# Tuning a minibinder against a BadM/Rrf2 regulator

The target is a BadM/Rrf2 family transcriptional regulator from Bacteroidia, or possibly one domain of it. The binder, a 91-residue miniprotein, meets it at a largely helical site bordered by strands and loops.

Target sequence: MLSKSSEYAIRAMVSVQLQNWEDKRPGVADVAHHIEAPVAFTAKILQTLTRSRLLHSAKGRGGGFFFSDGDDDVTLLQIIKVIEGEGIFHRCGFGLKNCSDDNPCPLHHQYKEVRDGFEKIVKNATVRSLAAKIRDGKAVLNSLEQDDWA

Starting binder: GLGSLTEDDLEELTELYSGMYDPEDDDFDADADRAKEVVARIAGTDDEDEIEHWHNEFFTVFLEARFEHDDDEEAHAEYRREMREVVAANQ

Predicted complex (target, then binder):
């Protein structure tokens, strides 16, 4: 359902939130290490999120990526739309350009049900909610065995 | 191993990575594509996996230098010094 870029964008946002709660503003290299992604790939993702105003950044020593206390929580849907574009939840599961309720492909109803369910999940999930689960020990962000990350 | 590092390539790579570092950069993809061309020349290879490897290594050096300095000029000078050492060590 999601591209690698969307998967890593969600992980990157959660990584930033977790580190911000520890009073750290991670740079590209720190986020890339935390989400187990290449540095240049991570840089592109963070640039895209910052340009879309879902994330803040500051240059120089003491800078890095961050959320502000007054920010609204960011939904996973917001992140996915920035990365994938607005049309992801209208795509035909059979690849037809004009698939609709009035012009259904053979999979239309079954695929629409799955797609709508997925959209509902990501509409209600937020960066802070995912980060809180990880902070509370109820979920994981990565595969690292110990605290080698910042 | 890496080839040789010309001052022109180092200057160009520094400018490209400075653009990629800026989160407000409109030209990120173009800068990244061009940076990989310069990296390919430094590394003396057309193997995409090797180019990607060195692109990430050289950009990491840039990010570390940038993070240590508030002043752009100081950060870029340190980056150029570090790059000369990295390339020399990997020839």
């Amino acid at each position: 359902m999601l591209s690698k870029s969307s998967e890593y964008a969600i992980r990157a946002m959660v990584s930033v939130q977790l580190q911000n709660w520890e009073d750290k503003r991670p740079g590209v290299a720190d986020v890339a290490h935390h989400i187990e992604a290449p540095v240049a790939f991570t840089a592109k993702i963070l640039q895209t999120l910052t340009r879309s105003r879902l994330l803040h950044s500051a240059k120089g020593r003491g800078g890095g990526f961050f959320f502000s206390d007054g920010d609204d929580d960011v939904t996973l849907l917001q992140i996915i739309k920035v990365i994938e574009g607005e049309g992801i939840f209208h795509r035909c599961g059979f690849g037809l350009k004009n698939c609709s309720d009035d012009n259904p492909c053979p999979l239309h109803h079954q695929y629409k049900e799955v797609r709508d369910g997925f959209e509902k999940i990501v509409k209600n999930a937020t960066v802070r909610s995912l980060a809180a689960k990880i902070r509370d020990g109820k979920a994981v962000l990565n595969s690292l065995e110990q605290d080698d990350w910042a | 191993g890496l080839g040789s590092l010309t001052e022109d390539d180092l200057e160009e790579l520094t400018e490209l990575y400075s653009g990629m570092y800026d989160p407000e950069d409109d030209d990120f993809d173009a800068d990244a594509d061009r940076a990989k061309e310069v990296v390919a020349r430094i590394a003396g290879t057309d193997d995409e996996d090797e180019i990607e490897h060195w692109h990430n290594e050289f950009f990491t050096v840039f990010l570390e230098a940038r993070f240590e300095h508030d002043d752009d000029e100081e950060a870029h000078a340190e980056y150029r010094r570090e790059m000369r050492e990295v390339v020399a060590a990997n020839q």

The target's site combines small nonpolar side chains (V28, V39, A40, A43) with polar and basic ones (K44, Q47, R51, R61). The binder presents helix 2, helix 3 and the loop preceding helix 2.

All structures and binding effects here are computational predictions, not experimental measurements. Each variant is built on the current lead, initially the starting binder, and compared with it. Mutations always refer to the binder.

## 1. Variant F28Y, F59Y

Together, F28Y and F59Y are predicted to be very harmful. In the lead, F28 in helix 2 rests against target A43, K44 and Q47, while F59 in helix 3 covers target V39, A40 and A43. The variant has no reliable placement on the target. Each tyrosine adds a hydroxyl, which may be hard to accommodate against largely nonpolar atoms.

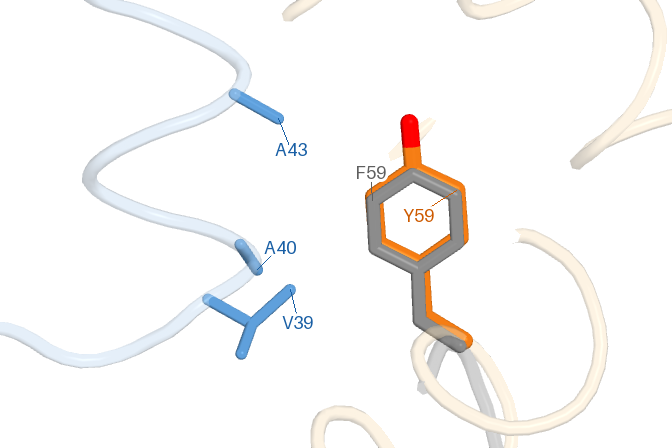
F59Y beside target V39, A40 and A43, overlaid on the lead's pose, with the old side chain gray, the new one orange and target residues blue. These views use one predicted model apiece and draw its polar contacts as dashes; the description keeps to bonds found in a majority of the models.

## 2. Variant F28M, T60K

The variant carrying F28M and T60K underperforms badly in silico, and its binding mode is uncertain. Methionine replaces a flat ring with a flexible chain. In helix 3, T60 only grazes target V39, and lysine would bring positive charge to an already basic site. Either could be responsible.

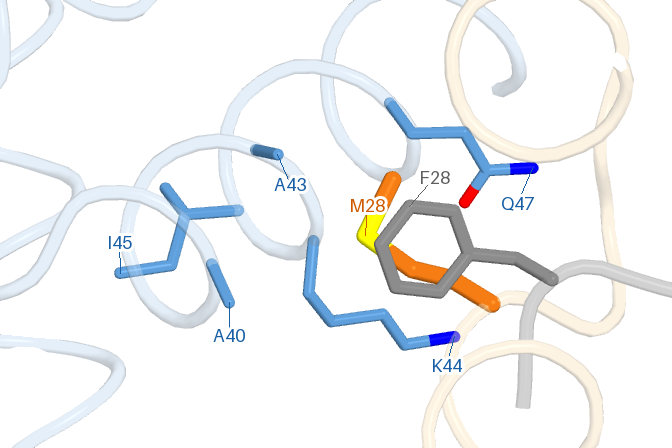
F28M overlaid on the lead's pose, near target A43, K44 and Q47.

## 3. Variant N56F, D70V

Combining N56F with D70V is predicted to be strongly harmful. N56 in helix 3 hydrogen-bonds to the target backbone at V39 and A40, and the loop residue D70 does so at R61. Neither new side chain can form such bonds, which may explain why no dependable complex emerges.

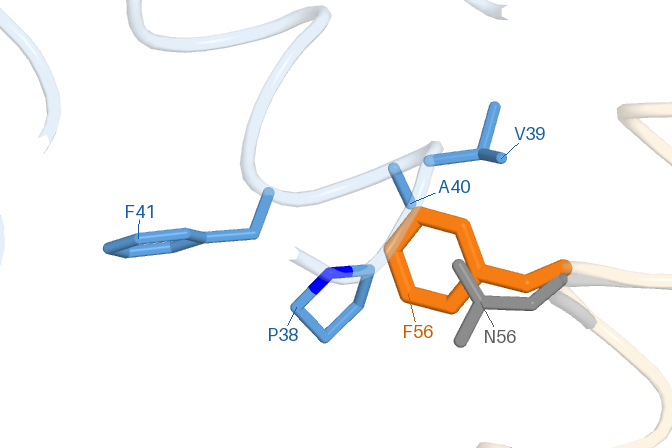
N56F overlaid on the lead's pose, beside target P38, V39, A40 and F41.

## 4. Variant D25E, D26N, N56I

With D25E, D26N and N56I, the design greatly underperforms in silico and cannot be placed with confidence. The lead's loop residue D25 bonds to target Q47 through its backbone, which glutamate could in principle preserve. However, D26N removes the charge behind a salt bridge to target R51, and N56I removes the amide that bonds to the target backbone.

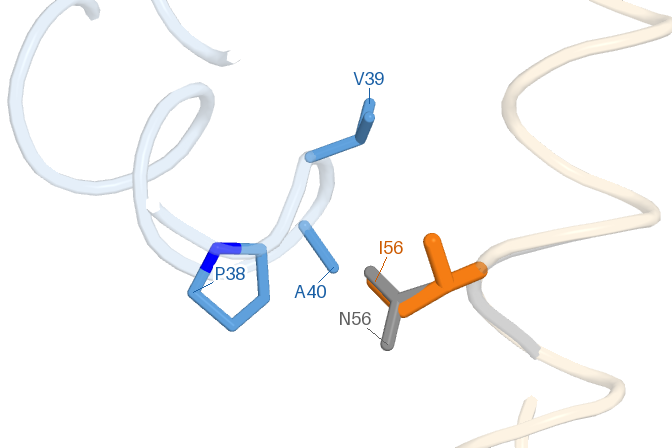
N56I overlaid on the lead's pose, next to target P38, V39 and A40.

## 5. Variant D25E, F59L

D25E and F59L are predicted to be very harmful as a pair, leaving the pose unresolved. Both look conservative, but leucine may cover target V39, A40 and A43 less fully than a phenyl ring does. The longer acid could also disturb the binder's loop.

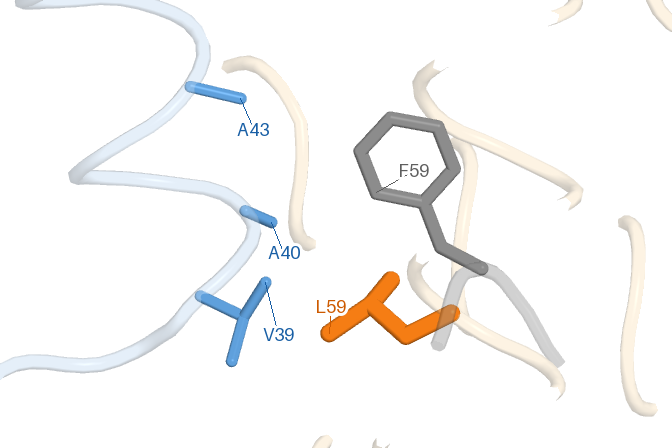
F59L with target V39, A40 and A43.

## 6. Variant D22F, E24D, F28W

The combination of D22F, E24D and F28W underperforms by a wide margin in silico, with no trustworthy pose. In the binder's loop, D22F gives up a salt bridge to target K59, and E24D shortens a residue whose backbone bonds to target R51. Tryptophan may also be too bulky for the space F28 occupies.

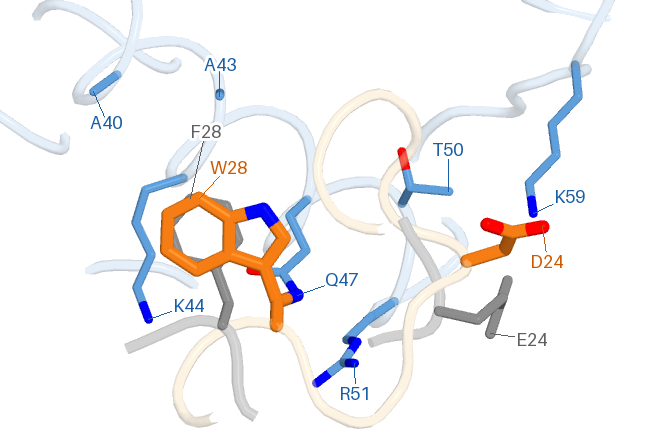
F28W and E24D amid target residues including A43, K44, Q47 and R51.

## 7. Variant D22T, T60I

Introducing D22T and T60I is predicted to be highly harmful. Threonine cannot maintain the salt bridge to target K59, while isoleucine adds nonpolar bulk near target V39. That might seem a fair trade, but no convincing complex forms, and the cause remains open.

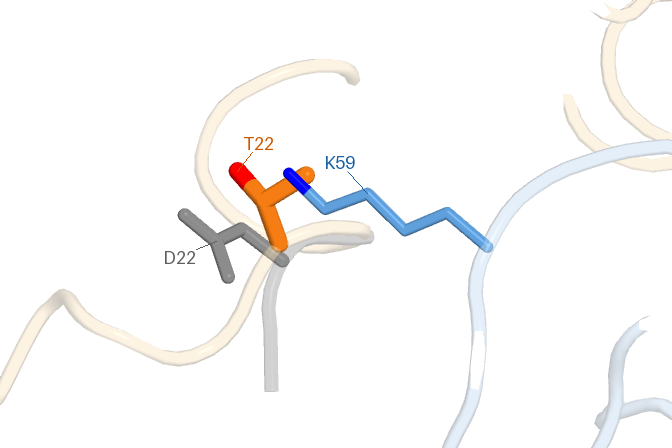
D22T near target K59, overlaid on the lead's pose.

## 8. Variant F28W, D29Y, D70S

A design with F28W, D29Y and D70S severely underperforms in silico and finds no clear binding mode. Helix 2 gains two large aromatic groups side by side and loses the salt bridge from D29 to target K44. Serine can hydrogen-bond, but may be too short to reach the target's R61 backbone as D70 does.

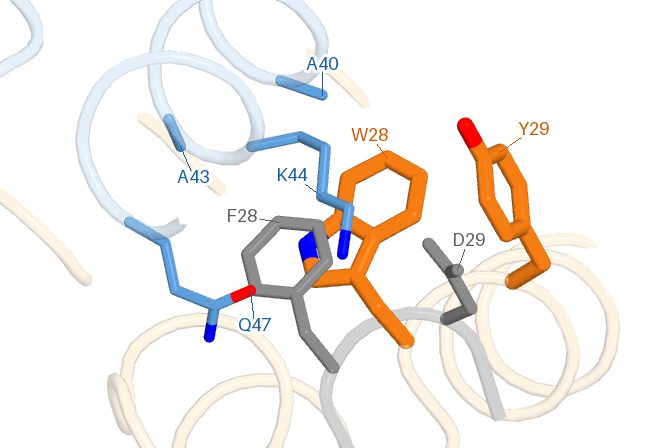
F28W and D29Y facing target A40, A43, K44 and Q47.

## 9. Variant T14V, P23L, T60E

Taken together, T14V, P23L and T60E are predicted to be very helpful, and this variant becomes the current lead. In the binder's loop, P23 lies against target T50 and S57, whereas L23 reaches Q47 and F65. Leucine's longer, branched side chain plausibly suits that aromatic neighbor.

E60 makes fuller contact with target V39 than threonine does, and binder N56 gains contact with target P38. Position 14, in helix 1, has no stable target contact before or after. No single mutation can be credited, and all three carry forward.

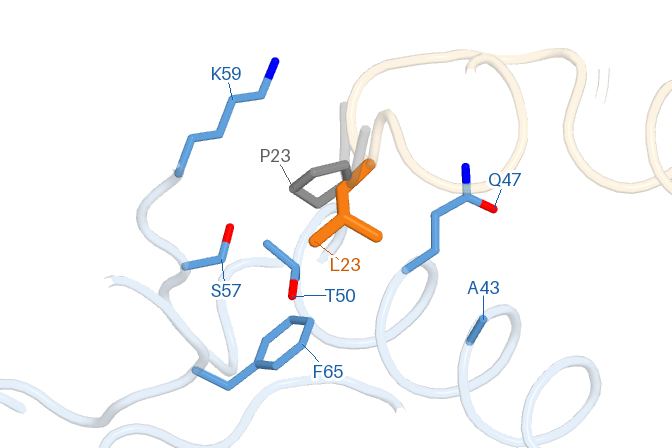
P23L among target Q47, T50, S57 and F65.

## 10. Variant D29E, L63P, D70E

D29E, L63P and D70E are jointly predicted to be very harmful, and the pose becomes uncertain. The acids keep their charge but lengthen, possibly misaligning their bonds to target K44 and the R61 backbone. L63 contacts target V28 from helix 3, where proline would remove nonpolar bulk and probably distort the helix.

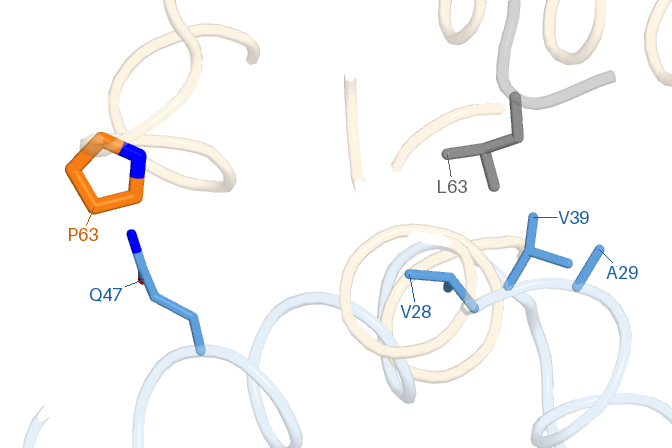
L63P overlaid on the lead's pose, near target V28, A29 and V39.

## 11. Variant D31S, N56E

The D31S and N56E variant underperforms heavily in silico. Position 31, in helix 2, makes no lasting target contact in either form. E56 keeps asparagine's contacts with target P38 and V39 and its bonds to the V39 and A40 backbone, and also leans on A40. These contacts do not explain the loss. Partly burying a charge may be costly, or D31 may support the binder's own fold.

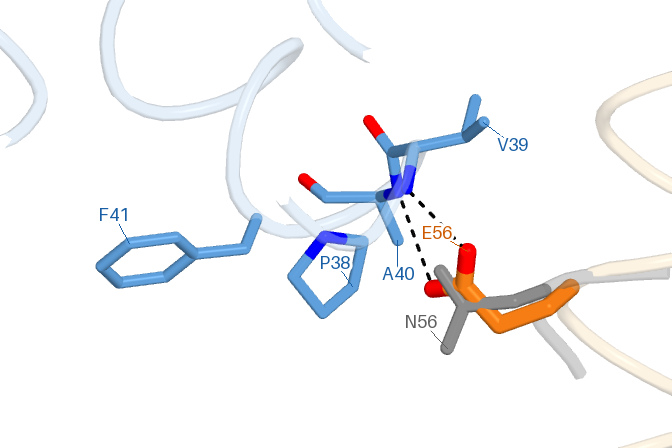
N56E beside target P38, V39, A40 and F41.

## 12. Variant L23Y, F28S

Pairing L23Y with F28S is predicted to be severely harmful, with no reliable complex. Serine is too small to replace the ring's contact with target A43, K44 and Q47. Tyrosine may crowd the space by target Q47 and F65, though its own effect cannot be separated.

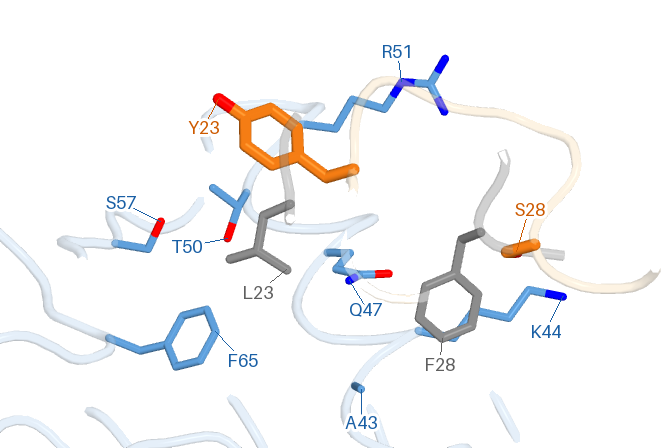
L23Y and F28S with target A43, K44, Q47 and F65.

## 13. Variant L23K, F28S, N56L

With L23K, F28S and N56L, the binder falls far short of the current lead in silico and lacks a settled pose. Lysine would put a charge near target F65, serine again removes the ring, and leucine cannot hydrogen-bond through its side chain to target V39 and A40. Since F28S accompanies both L23K and L23Y, neither variant says much about position 23 alone.

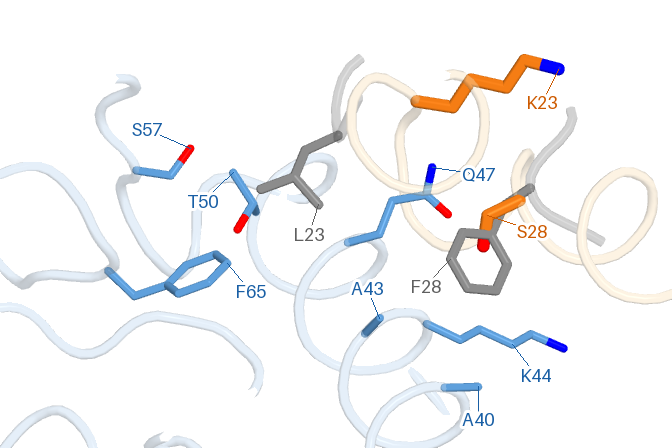
L23K and F28S overlaid on the lead's pose, near target A43, K44, Q47 and F65.

## 14. Variant E57V, E64R

The variant with E57V and E64R outperforms the current lead in silico and replaces it. Neither helix 3 position contacts the target consistently, before or after, and binder N56 loses its contact with target P38 in this model. The contacts therefore do not account for the gain. Reduced charge repulsion within this very acidic binder is one possibility.

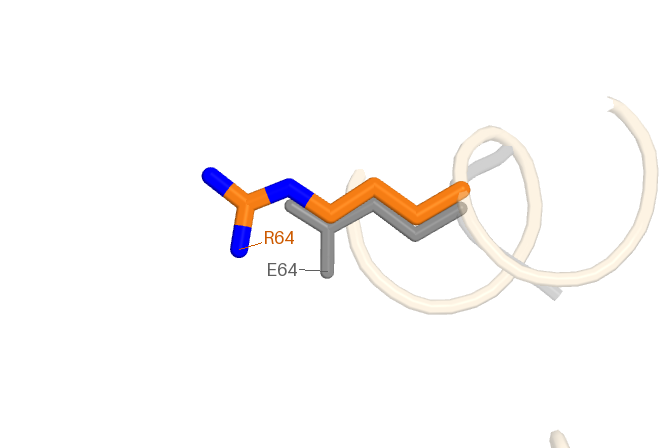
E64R, with no target residue close enough to be drawn.

## 15. Variant D25N, F67D

D25N and F67D are predicted to be helpful together, and both enter the current lead. The backbone of D25 bonds to target Q47 and R51; N25 keeps only the Q47 bond, while binder D22 gains a backbone bond to Q47. In helix 3, F67 rests on target G27, whereas D67 just brushes G27, G60 and R61. A small acid may suit the surroundings of R61 better than a ring, although no salt bridge appears and the loop change could matter as much.

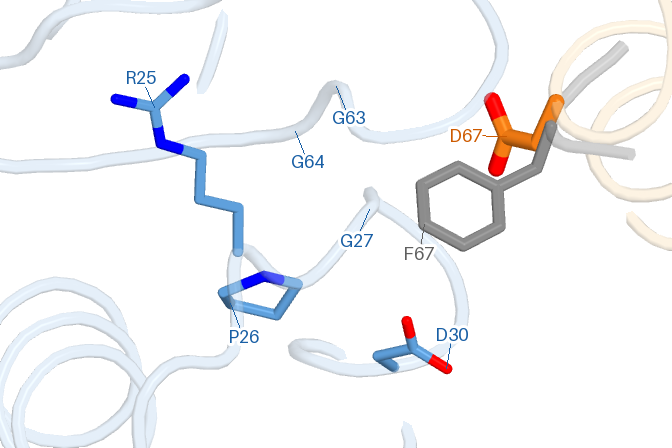
F67D near target R25, P26, G27 and D30.

## 16. Variant N56Y, E60Y

The N56Y and E60Y variant underperforms sharply in silico and has no dependable placement. In the current lead, N56 touches target P38 and V39 and bonds to the V39 and A40 backbone. E60 lies against target A29 and V39 and hydrogen-bonds to H33. Two tyrosines probably crowd this region and misplace its polar groups.

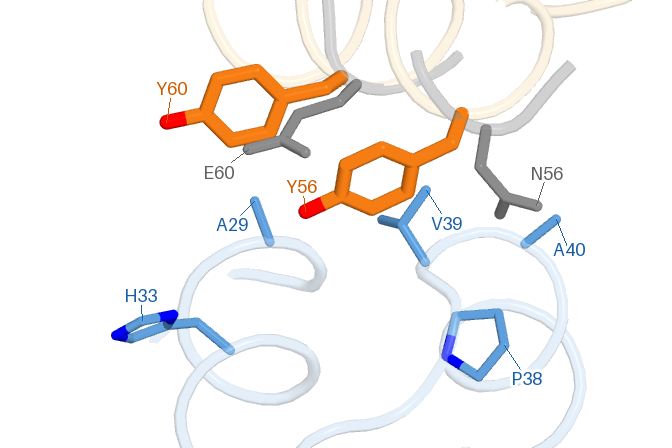
N56Y and E60Y with target A29, H33, P38, V39 and A40.

## The resulting design

The best design is variant 15, which carries T14V, P23L, D25N, E57V, T60E, E64R and F67D. It greatly outperforms the starting binder in silico, and its interface is predicted with confidence.

Final binder: GLGSLTEDDLEELVELYSGMYDLENDDFDADADRAKEVVARIAGTDDEDEIEHWHNVFFEVFLRARDEHDDDEEAHAEYRREMREVVAANQ

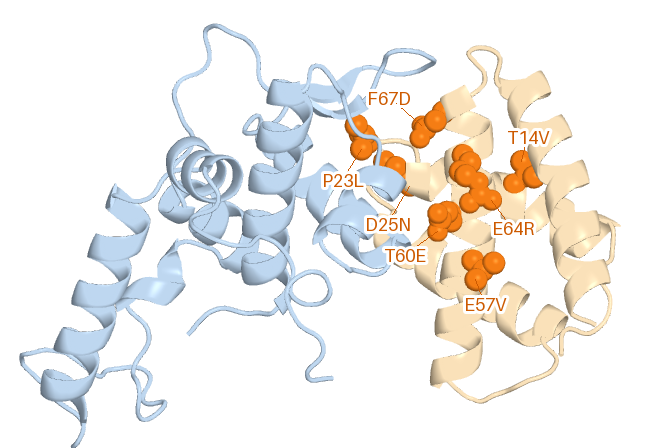
The final complex, with the target pale blue, the binder pale orange and side chains that differ from the start shown as orange spheres.

## What this target wants

The predictions favor a nonpolar center: phenylalanines at binder positions 28 and 59 over the target helix bearing V39, A40 and A43, with L63 against target V28 and V39. They also favor leucine at binder position 23, next to target Q47, T50 and F65.

Around that center, the favored design places acids at 26 and 29 for target R51 and K44, glutamate at 60 for target H33, and asparagine at 56 and aspartate at 70 for the target backbone. The backbone of binder residues 22, 24 and 25 bonds to target Q47 and R51, and that of E68 to R61, so local shape probably matters alongside side-chain chemistry.

The predictions argue against replacing F28, F59 or N56, putting proline in helix 3, or removing the acids at 26, 29 and 70. Every variant making such a change fares much worse, although each carries other mutations too, so these are patterns rather than isolated effects. The predicted gains come from variants that leave those anchors intact and adjust the surrounding positions.